An aspartate on a helix of the target meets both the backbone and a side chain of the starting nanobody's CDR1 loop. The target is an HTH LysR-type domain-containing protein from Alphaproteobacteria, and its sequence may represent a single domain.

Target sequence: MQIRHLSFFVTLAQEKHFGRAARACGVSQPTLSSAIQKLEKDLDAQLIERGQSFRGLTTDGIKVLAWGKRILDNYDLLRADLRVTCSDRKVRQRSGIQSGPLSQDHVKSPEL

Starting nanobody: EVQLVESGGGLVQAGGSLRLSCVASGIRRYLSFMAWYRQPPGNERDWVATIQDDKINYADSVKGRFTVSRDNAKNTLYLQMNSLEPEDTATYYCWDIIRHIWGQGTLVTVSS

Modelled complex:
Amino acid sequence: MQIRHLSFFVTLAQEKHFGRAARACGVSQPTLSSAIQKLEKDLDAQLIERGQSFRGLTTDGIKVLAWGKRILDNYDLLRADLRVTCSDRKVRQRSGIQSGPLSQDHVKSPEL
Amino acid sequence: EVQLVESGGGLVQAGGSLRLSCVASGIRRYLSFMAWYRQPPGNERDWVATIQDDKINYADSVKGRFTVSRDNAKNTLYLQMNSLEPEDTATYYCWDIIRHIWGQGTLVTVSS
């Protein structure tokens, strides 16, 4: 199961229209449809009502929407936590253009 | 609980620039799944731009003129609007896709 496919499903459920959802996701409608089918296969569940246009969510689709939002929210929190830590390391790990002895006075503490 | 507050709207002449801000209160976040919408006077809300993970997509009408960015340290999503046209006059909203939360909106008026 991919985070990308889950985000596409959540977007589809909010837009309630394949064309609008595909544009919002930055993909073609066939790509969006394939991602939803792959998600359904990975979860062994039908998530959307079958049809050429969006007809709503199945019972399993409603469950996956609720859980999918929780998963994506925690993914966003994880990204936020690692982003702060990564930025602190990048600032400390970058020696800059200076390579003289004065640049060594800028003490870097390992984060571990 | 998450709240979204837009700011930076105002009156600007055609050809001008504005930067809108959307501040997310509450838990610190990466703002991975956010969108900008706008509602012209007397019309329905219209999609402007979406950020999904690190991928940003724009409506054709704003592509090349508008830029989305974020500052995770400030829990803020930005919409930089350049080369503004009278047709850009609208109330601008940010949207948290995962939580289905809208901000209160900020009015942008572009005069001839």
């Amino acid at each position: 199961m991919q985070i990308r496919h889950l985000s596409f499903f959540v977007t589809l459920a909010q837009e309630k229209h394949f064309g609008r959802a595909a544009r919002a996701c930055g993909v073609s409608q066939p790509t969006l449809s394939s991602a939803i089918q792959k998600l359904e296969k990975d979860l062994d569940a039908q998530l959307i009502e079958r049809g050429q246009s969006f007809r709503g969510l199945t019972t399993d689709g409603i469950k996956v929407l609720a859980w999918g939002k929780r998963i994506l929210d925690n993914y966003d929190l994880l990204r936020a936590d690692l982003r702060v830590t990564c930025s602190d390391r990048k600032v400390r790990q970058r020696s800059g253009i200076q390579s003289g002895p004065l640049s060594q006075d800028h003490v870097k503490s390992p984060e571990l | 609980e998450v709240q979204l507050v837009e700011s930076g709207g105002g009156l600007v002449q055609a050809g001008g620039s504005l930067r809108l801000s959307c501040v997310a209160s509450g838990i610190r976040r990466y703002l991975s799944f956010m969108a900008w919408y706008r509602q012209p006077p007397g019309n329905e809300r219209d999609w402007v731009a979406t950020i999904q993970d690190d991928k940003i997509n724009y409506a054709d009408s704003v592509k090349g003129r508008f830029t989305v960015s974020r500052d995770n340290a400030k829990n803020t999503l930005y919409l930089q609007m350049n080369s503004l046209e009278p047709e850009d006059t609208a109330t601008y909203y940010c949207w948290d896709i995962i939580r289905h939360i809208w901000g209160q909106g900020t009015l942008v008026t572009v005069s001839s």

That aspartate, Asp76, lies near target Leu72, Asp73, Tyr75 and Arg79, and the site extends to Ser7, Gln14 and the stretch around Cys25. Numbering is sequential along each chain, with no antibody scheme applied. All structures and binding effects here come from calculation, and none from experiment. Each mutant is built on and compared with the template, the best design up to that point.

## Mutant 1: D53S

Binder Asp53, in CDR2, hydrogen-bonds to and rests against target Tyr75, and forms a salt bridge with Arg79. With D53S, predicted affinity is essentially unchanged, and the template stays. Serine keeps only the hydrogen bond, which suggests that the salt bridge is dispensable.

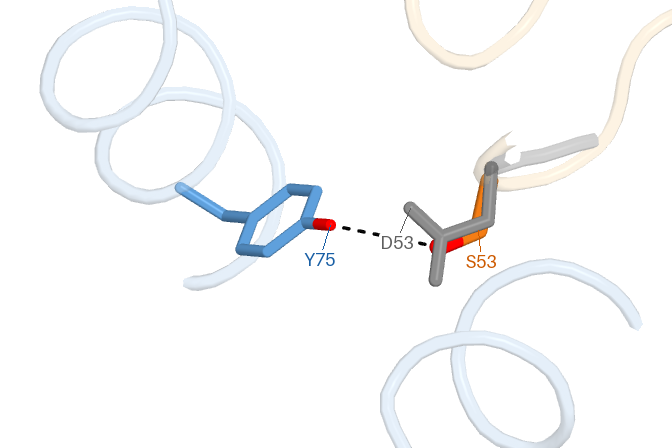
D53S beside target Tyr75, with the old binder overlaid on the new pose (old side chain gray, new one orange, target residues blue). Here and below, any dashes link polar atoms that lie close in one sampled model; the text goes by what most predictions agree on, which may be fewer bonds.

## Mutant 2: F33W

Binder Phe33, in CDR1, lies against target Ser7, Leu72 and Tyr75. F33W is superior by the score and becomes the template. Tryptophan keeps these partners and adds Ile3 and Asp76, while binder Thr50 gains contact with target Ala24. In this setting, the larger ring probably covers the partly hydrophobic patch more fully.

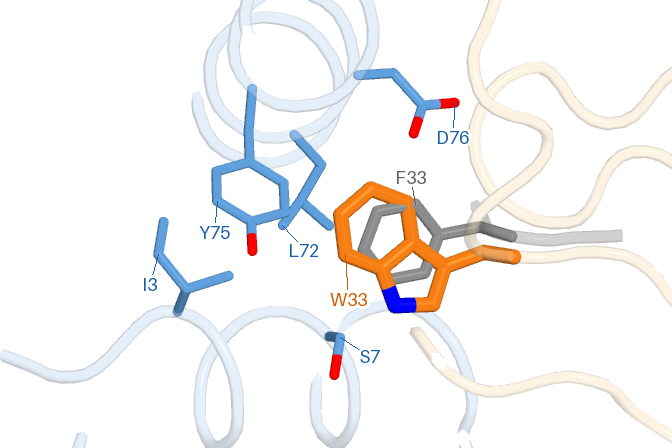
F33W with target Ile3, Ser7, Leu72, Tyr75 and Asp76.

## Mutant 3: Q52M

Binder Gln52, in CDR2, hydrogen-bonds to target Ser7 and Thr11 and touches Cys25. Q52M is computed to be about neutral and is not retained. Methionine nestles against Ser7, Phe8 and Cys25, so nonpolar contact appears to offset the lost hydrogen bonds.

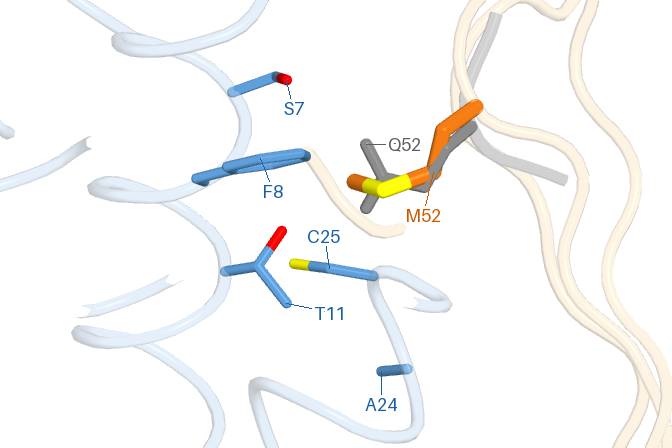
Q52M with target Ser7, Phe8, Thr11, Ala24 and Cys25.

## Mutant 4: Y30Q

Binder Tyr30, in CDR1, lies along target Asp76, Arg79 and Arg83 and hydrogen-bonds to both arginines. The Y30Q mutant is a poorer predicted binder. Glutamine loses the bond to Arg79 and the packing against Arg83, plausibly because it lacks the ring's reach and broad face.

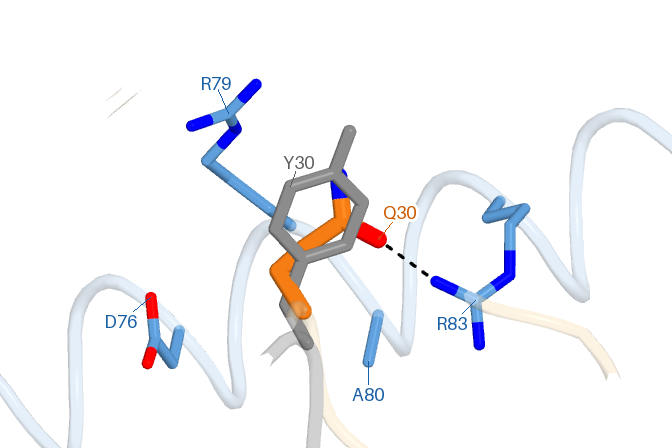
Y30Q with target Asp76, Arg79, Ala80 and Arg83.

## Mutant 5: S32G

Binder Ser32, in CDR1, hydrogen-bonds to target Asp76 through both backbone and side chain. Predicted affinity decreases with S32G. Only the backbone bond survives, so the hydroxyl, a good donor for a carboxylate, probably matters. Glycine may also loosen the loop.

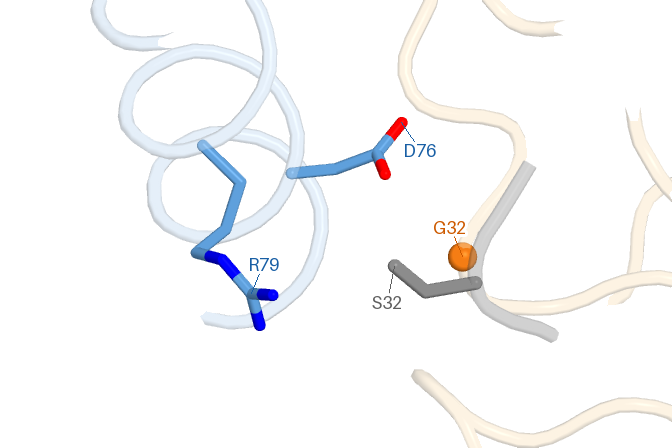
S32G with target Asp76 and Arg79.

## Mutant 6: R29F

Binder Arg29, in CDR1, only grazes target Asp73, Asp76 and Ala80. R29F is computed to be strongly unfavorable. Phenylalanine just brushes Ala80, and binder Gln52 loses its hydrogen bond to target Ser7. Losing a positive charge near the aspartates may contribute, but such sparse contacts hardly explain so large an effect.

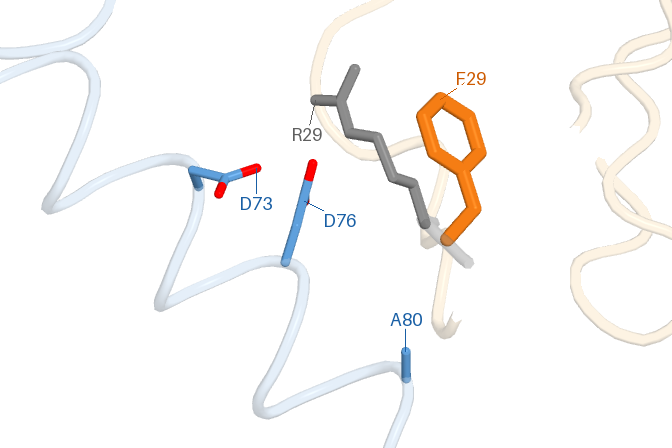
R29F with target Asp73, Asp76 and Ala80.

## Mutant 7: L31I

Binder Leu31, in CDR1, has only marginal contact with target Asp76. L31I is far inferior by the score, and its complex cannot be modelled reliably. The contacts offer no explanation, although branching close to the backbone could disturb the loop's shape.

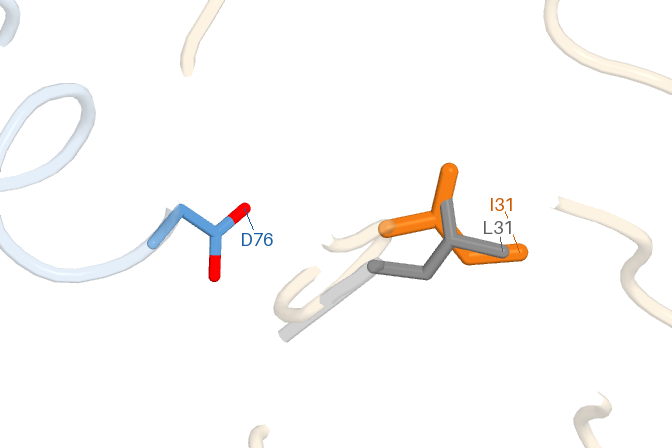
L31I near target Asp76, with the mutant overlaid on the template's pose.

## Mutant 8: R29N

R29N puts a short, neutral amide in place of binder Arg29, which skims target Asp73, Asp76 and Ala80. The mutant is a poorer predicted binder, though less so than R29F. Asparagine stays faintly in touch with Asp76 and Ala80 but no longer reaches Asp73. This template may benefit from a positive charge near the acidic helix.

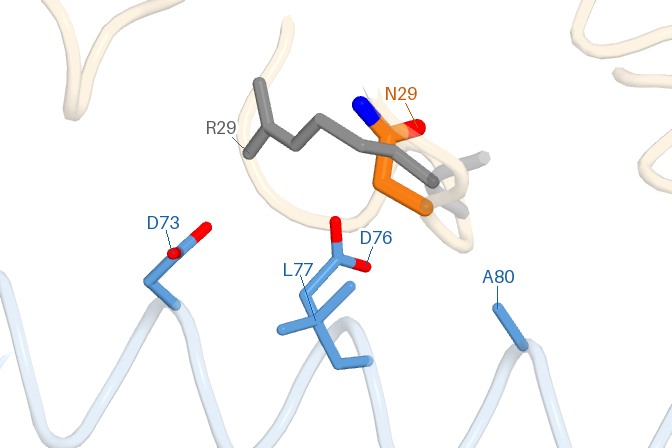
R29N with target Asp73, Asp76, Leu77 and Ala80.

## Mutant 9: D53Q

In the current template, binder Asp53 makes just its salt bridge with target Arg79. Predicted affinity increases with D53Q, which joins F33W in the template. Glutamine gives up the bridge to lie against Tyr75 and hydrogen-bond to it, while binder Arg29 settles onto target Asp76 and binder Ser32 onto Tyr75. Since serine made the hydrogen bond without benefit, the longer side chain's packing may make the difference.

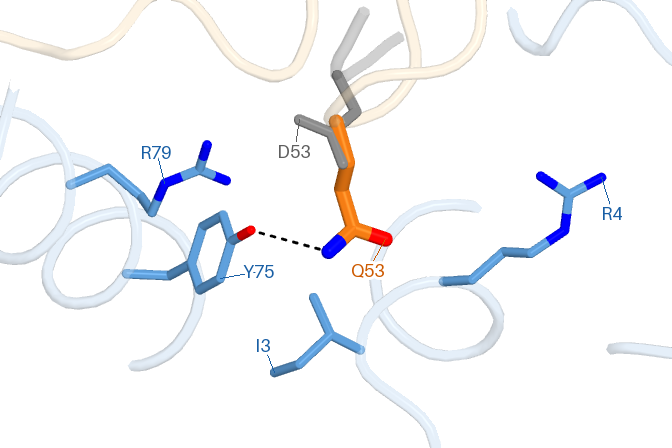
D53Q with target Ile3, Arg4, Tyr75 and Arg79.

## Mutant 10: R29G

Binder Arg29 now rests on target Asp76, and R29G removes its side chain. The mutant is far inferior by the score. The pose shifts, leaving glycine barely in reach of Asp76, Leu77 and Ala80. Binder Tyr30 trades its packing on Asp76 and its bond to Arg79 for a backbone bond to Asp76 and contact with Ala80. Binder Ser32 leaves Tyr75, and binder Ile98 meets Asp73. In this template, the arginine seems to help hold CDR1 in place.

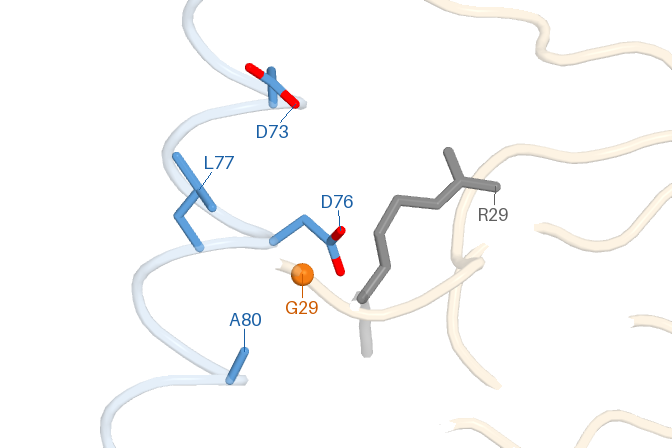
R29G with target Asp73, Asp76, Leu77 and Ala80.

## Mutant 11: R29G, W33F, Q52M and R99K

Binder Arg29 rests on target Asp76, and Trp33 covers Ile3, Ser7, Leu72, Tyr75 and Asp76, with a hydrogen bond to Ser7. Binder Gln52 bonds to Ser7 and touches Phe8 and Cys25, while Arg99, in CDR3, pairs with Asp73. Together, R29G, W33F, Q52M and R99K are computed to be favorable, and all enter the template.

Gly29 makes little contact. Phe33 keeps the ring's packing except on Asp76, Met52 stays against Phe8 and Cys25, and neither bonds to Ser7. Lys99 forms salt bridges with both Asp73 and Asp76. Binder Tyr30 rearranges as in mutant 10, and the backbone of binder Leu31 now also bonds to Asp76. No single mutation can be credited, but the combination may let backbone and lysine surround Asp76, making Arg29 unnecessary.

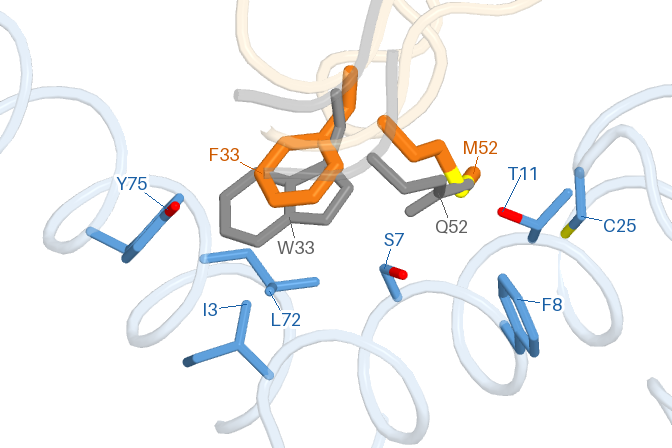
W33F and Q52M with target Ile3, Ser7, Phe8, Thr11, Cys25, Leu72 and Tyr75.

## Mutant 12: G29M, Y30R, I98V and H100L

Binder Gly29 grazes target Asp76, Ala80 and Arg83, and Tyr30 lies on Arg79 and Ala80 with its backbone bonded to Asp76. In CDR3, Ile98 touches target Ser7, Val10 and Leu72 and makes a backbone bond to Gln14, against which binder His100 rests. Predicted affinity decreases sharply with G29M, Y30R, I98V and H100L, and no dependable pose emerges. Arg30 might repel target Arg79, and valine offers less nonpolar surface, but the effects cannot be separated.

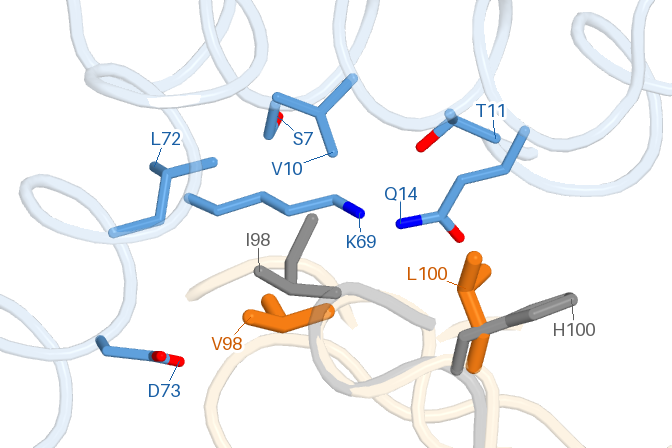
I98V and H100L with target Ser7, Val10, Thr11, Gln14, Lys69, Leu72 and Asp73, with the mutant overlaid on the template's pose.

## Mutant 13: Y30L, Q53R, D54S and I98R

Binder Tyr30 and Ile98 have the contacts just described. Binder Gln53 touches target Ile3 and Tyr75 and bonds to the latter, and Asp54 pairs with target Arg79. Combining Y30L, Q53R, D54S and I98R gives a much poorer predicted binder, whose placement is uncertain. Possible causes, none tested alone, include a more positive CDR2 beside Arg79 and a charge introduced near Val10 and Leu72.

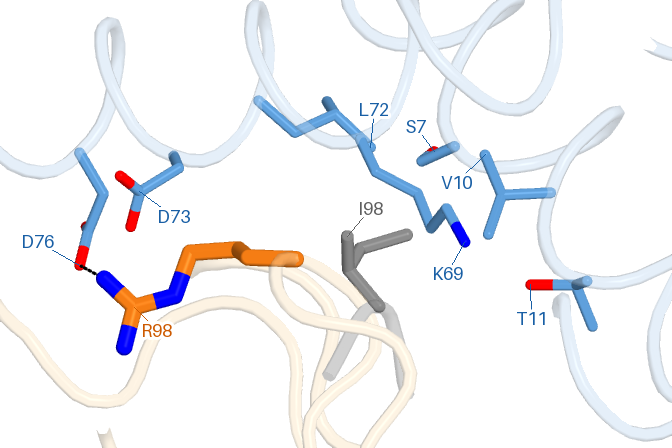
I98R with target Ser7, Val10, Thr11, Lys69, Leu72, Asp73 and Asp76.

## Mutant 14: R28S

Binder Arg28, in CDR1, forms a salt bridge with target Asp81. R28S is about level by the score, so the template stays. Serine only brushes Asp76, binder Tyr30 regains packing on that residue, and binder Lys55 approaches the like charge of target Arg4. The bridge probably adds little, as is common for exposed ion pairs.

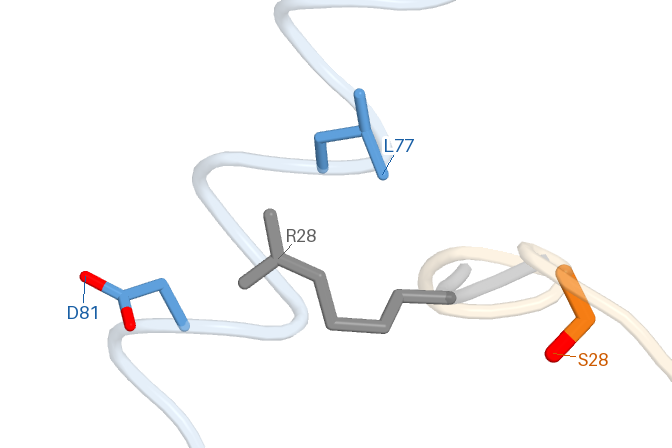
R28S with target Leu77 and Asp81.

## Mutant 15: F33P

Binder Phe33 sits against target Ile3, Ser7, Leu72 and Tyr75. F33P is computed to be highly unfavorable and yields no trustworthy pose. Proline probably leaves the patch uncovered and may distort the adjoining backbone that binds Asp76.

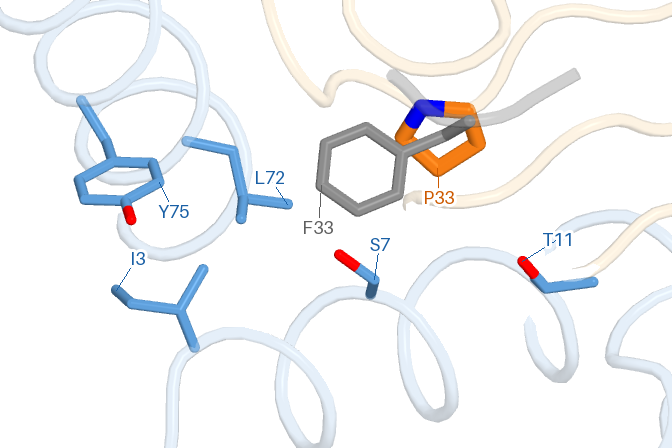
F33P with target Ile3, Ser7, Thr11, Leu72 and Tyr75.

## Mutant 16: F33W

F33W again enlarges the binder ring that lies on target Ile3, Ser7, Leu72 and Tyr75. This time, predicted affinity decreases steeply. Tryptophan gains no partners, and binder Tyr30 and Leu31 lose their backbone bonds to Asp76. Tyr30 also leaves Ala80 to rest on Asp76. The bulk that suited the starting design apparently displaces the rearranged CDR1.

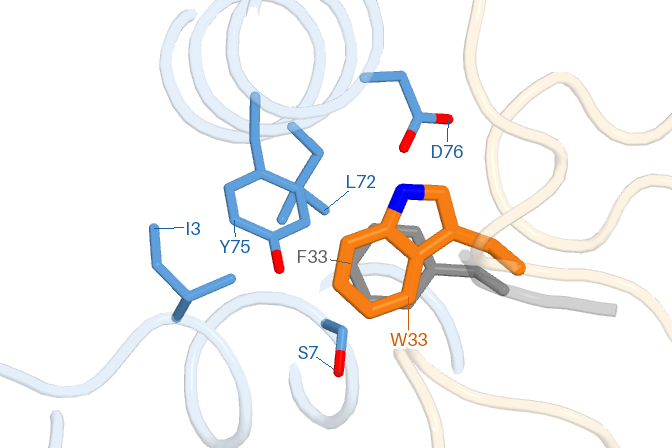
F33W with target Ile3, Ser7, Leu72, Tyr75 and Asp76.

## The final design and what the target favors

Mutant 11 is the best design overall and a far better predicted binder than the start, with a confidently modelled interface. Its net mutations are R29G, Q52M, D53Q and R99K.

Final nanobody: EVQLVESGGGLVQAGGSLRLSCVASGIRGYLSFMAWYRQPPGNERDWVATIMQDKINYADSVKGRFTVSRDNAKNTLYLQMNSLEPEDTATYYCWDIIKHIWGQGTLVTVSS

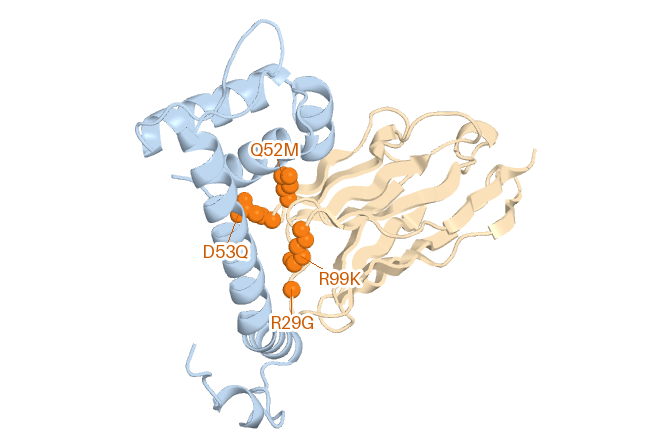
The final complex, with the target pale blue, the binder pale orange and side chains that differ from the start as orange spheres.

The predictions favor a binder that surrounds target Asp76 with hydrogen-bond donors: the backbone of binder residues 30 to 32 and the Ser32 hydroxyl. In the best design, binder Lys99 also pairs with Asp76 and Asp73. Binder position 33 calls for an aromatic ring against target Ile3, Ser7, Leu72 and Tyr75, sized to suit the loop, which here means phenylalanine. Tyrosine is preferred over glutamine at position 30, beside target Arg79, and glutamine over aspartate at 53, against Tyr75. Position 52 accepts glutamine or methionine near target Cys25. Binder Ile98 on target Val10 and Leu72, and binder Asp54 on Arg79, also support the modelled interface, though neither is tested alone.

The salt bridges from binder positions 28 and 53 appear expendable. The predictions argue against proline at 33, glycine at 32, isoleucine at 31 and replacing Arg29 on its own. They also discourage assuming that a CDR1 mutation will behave the same way once the surrounding residues have changed.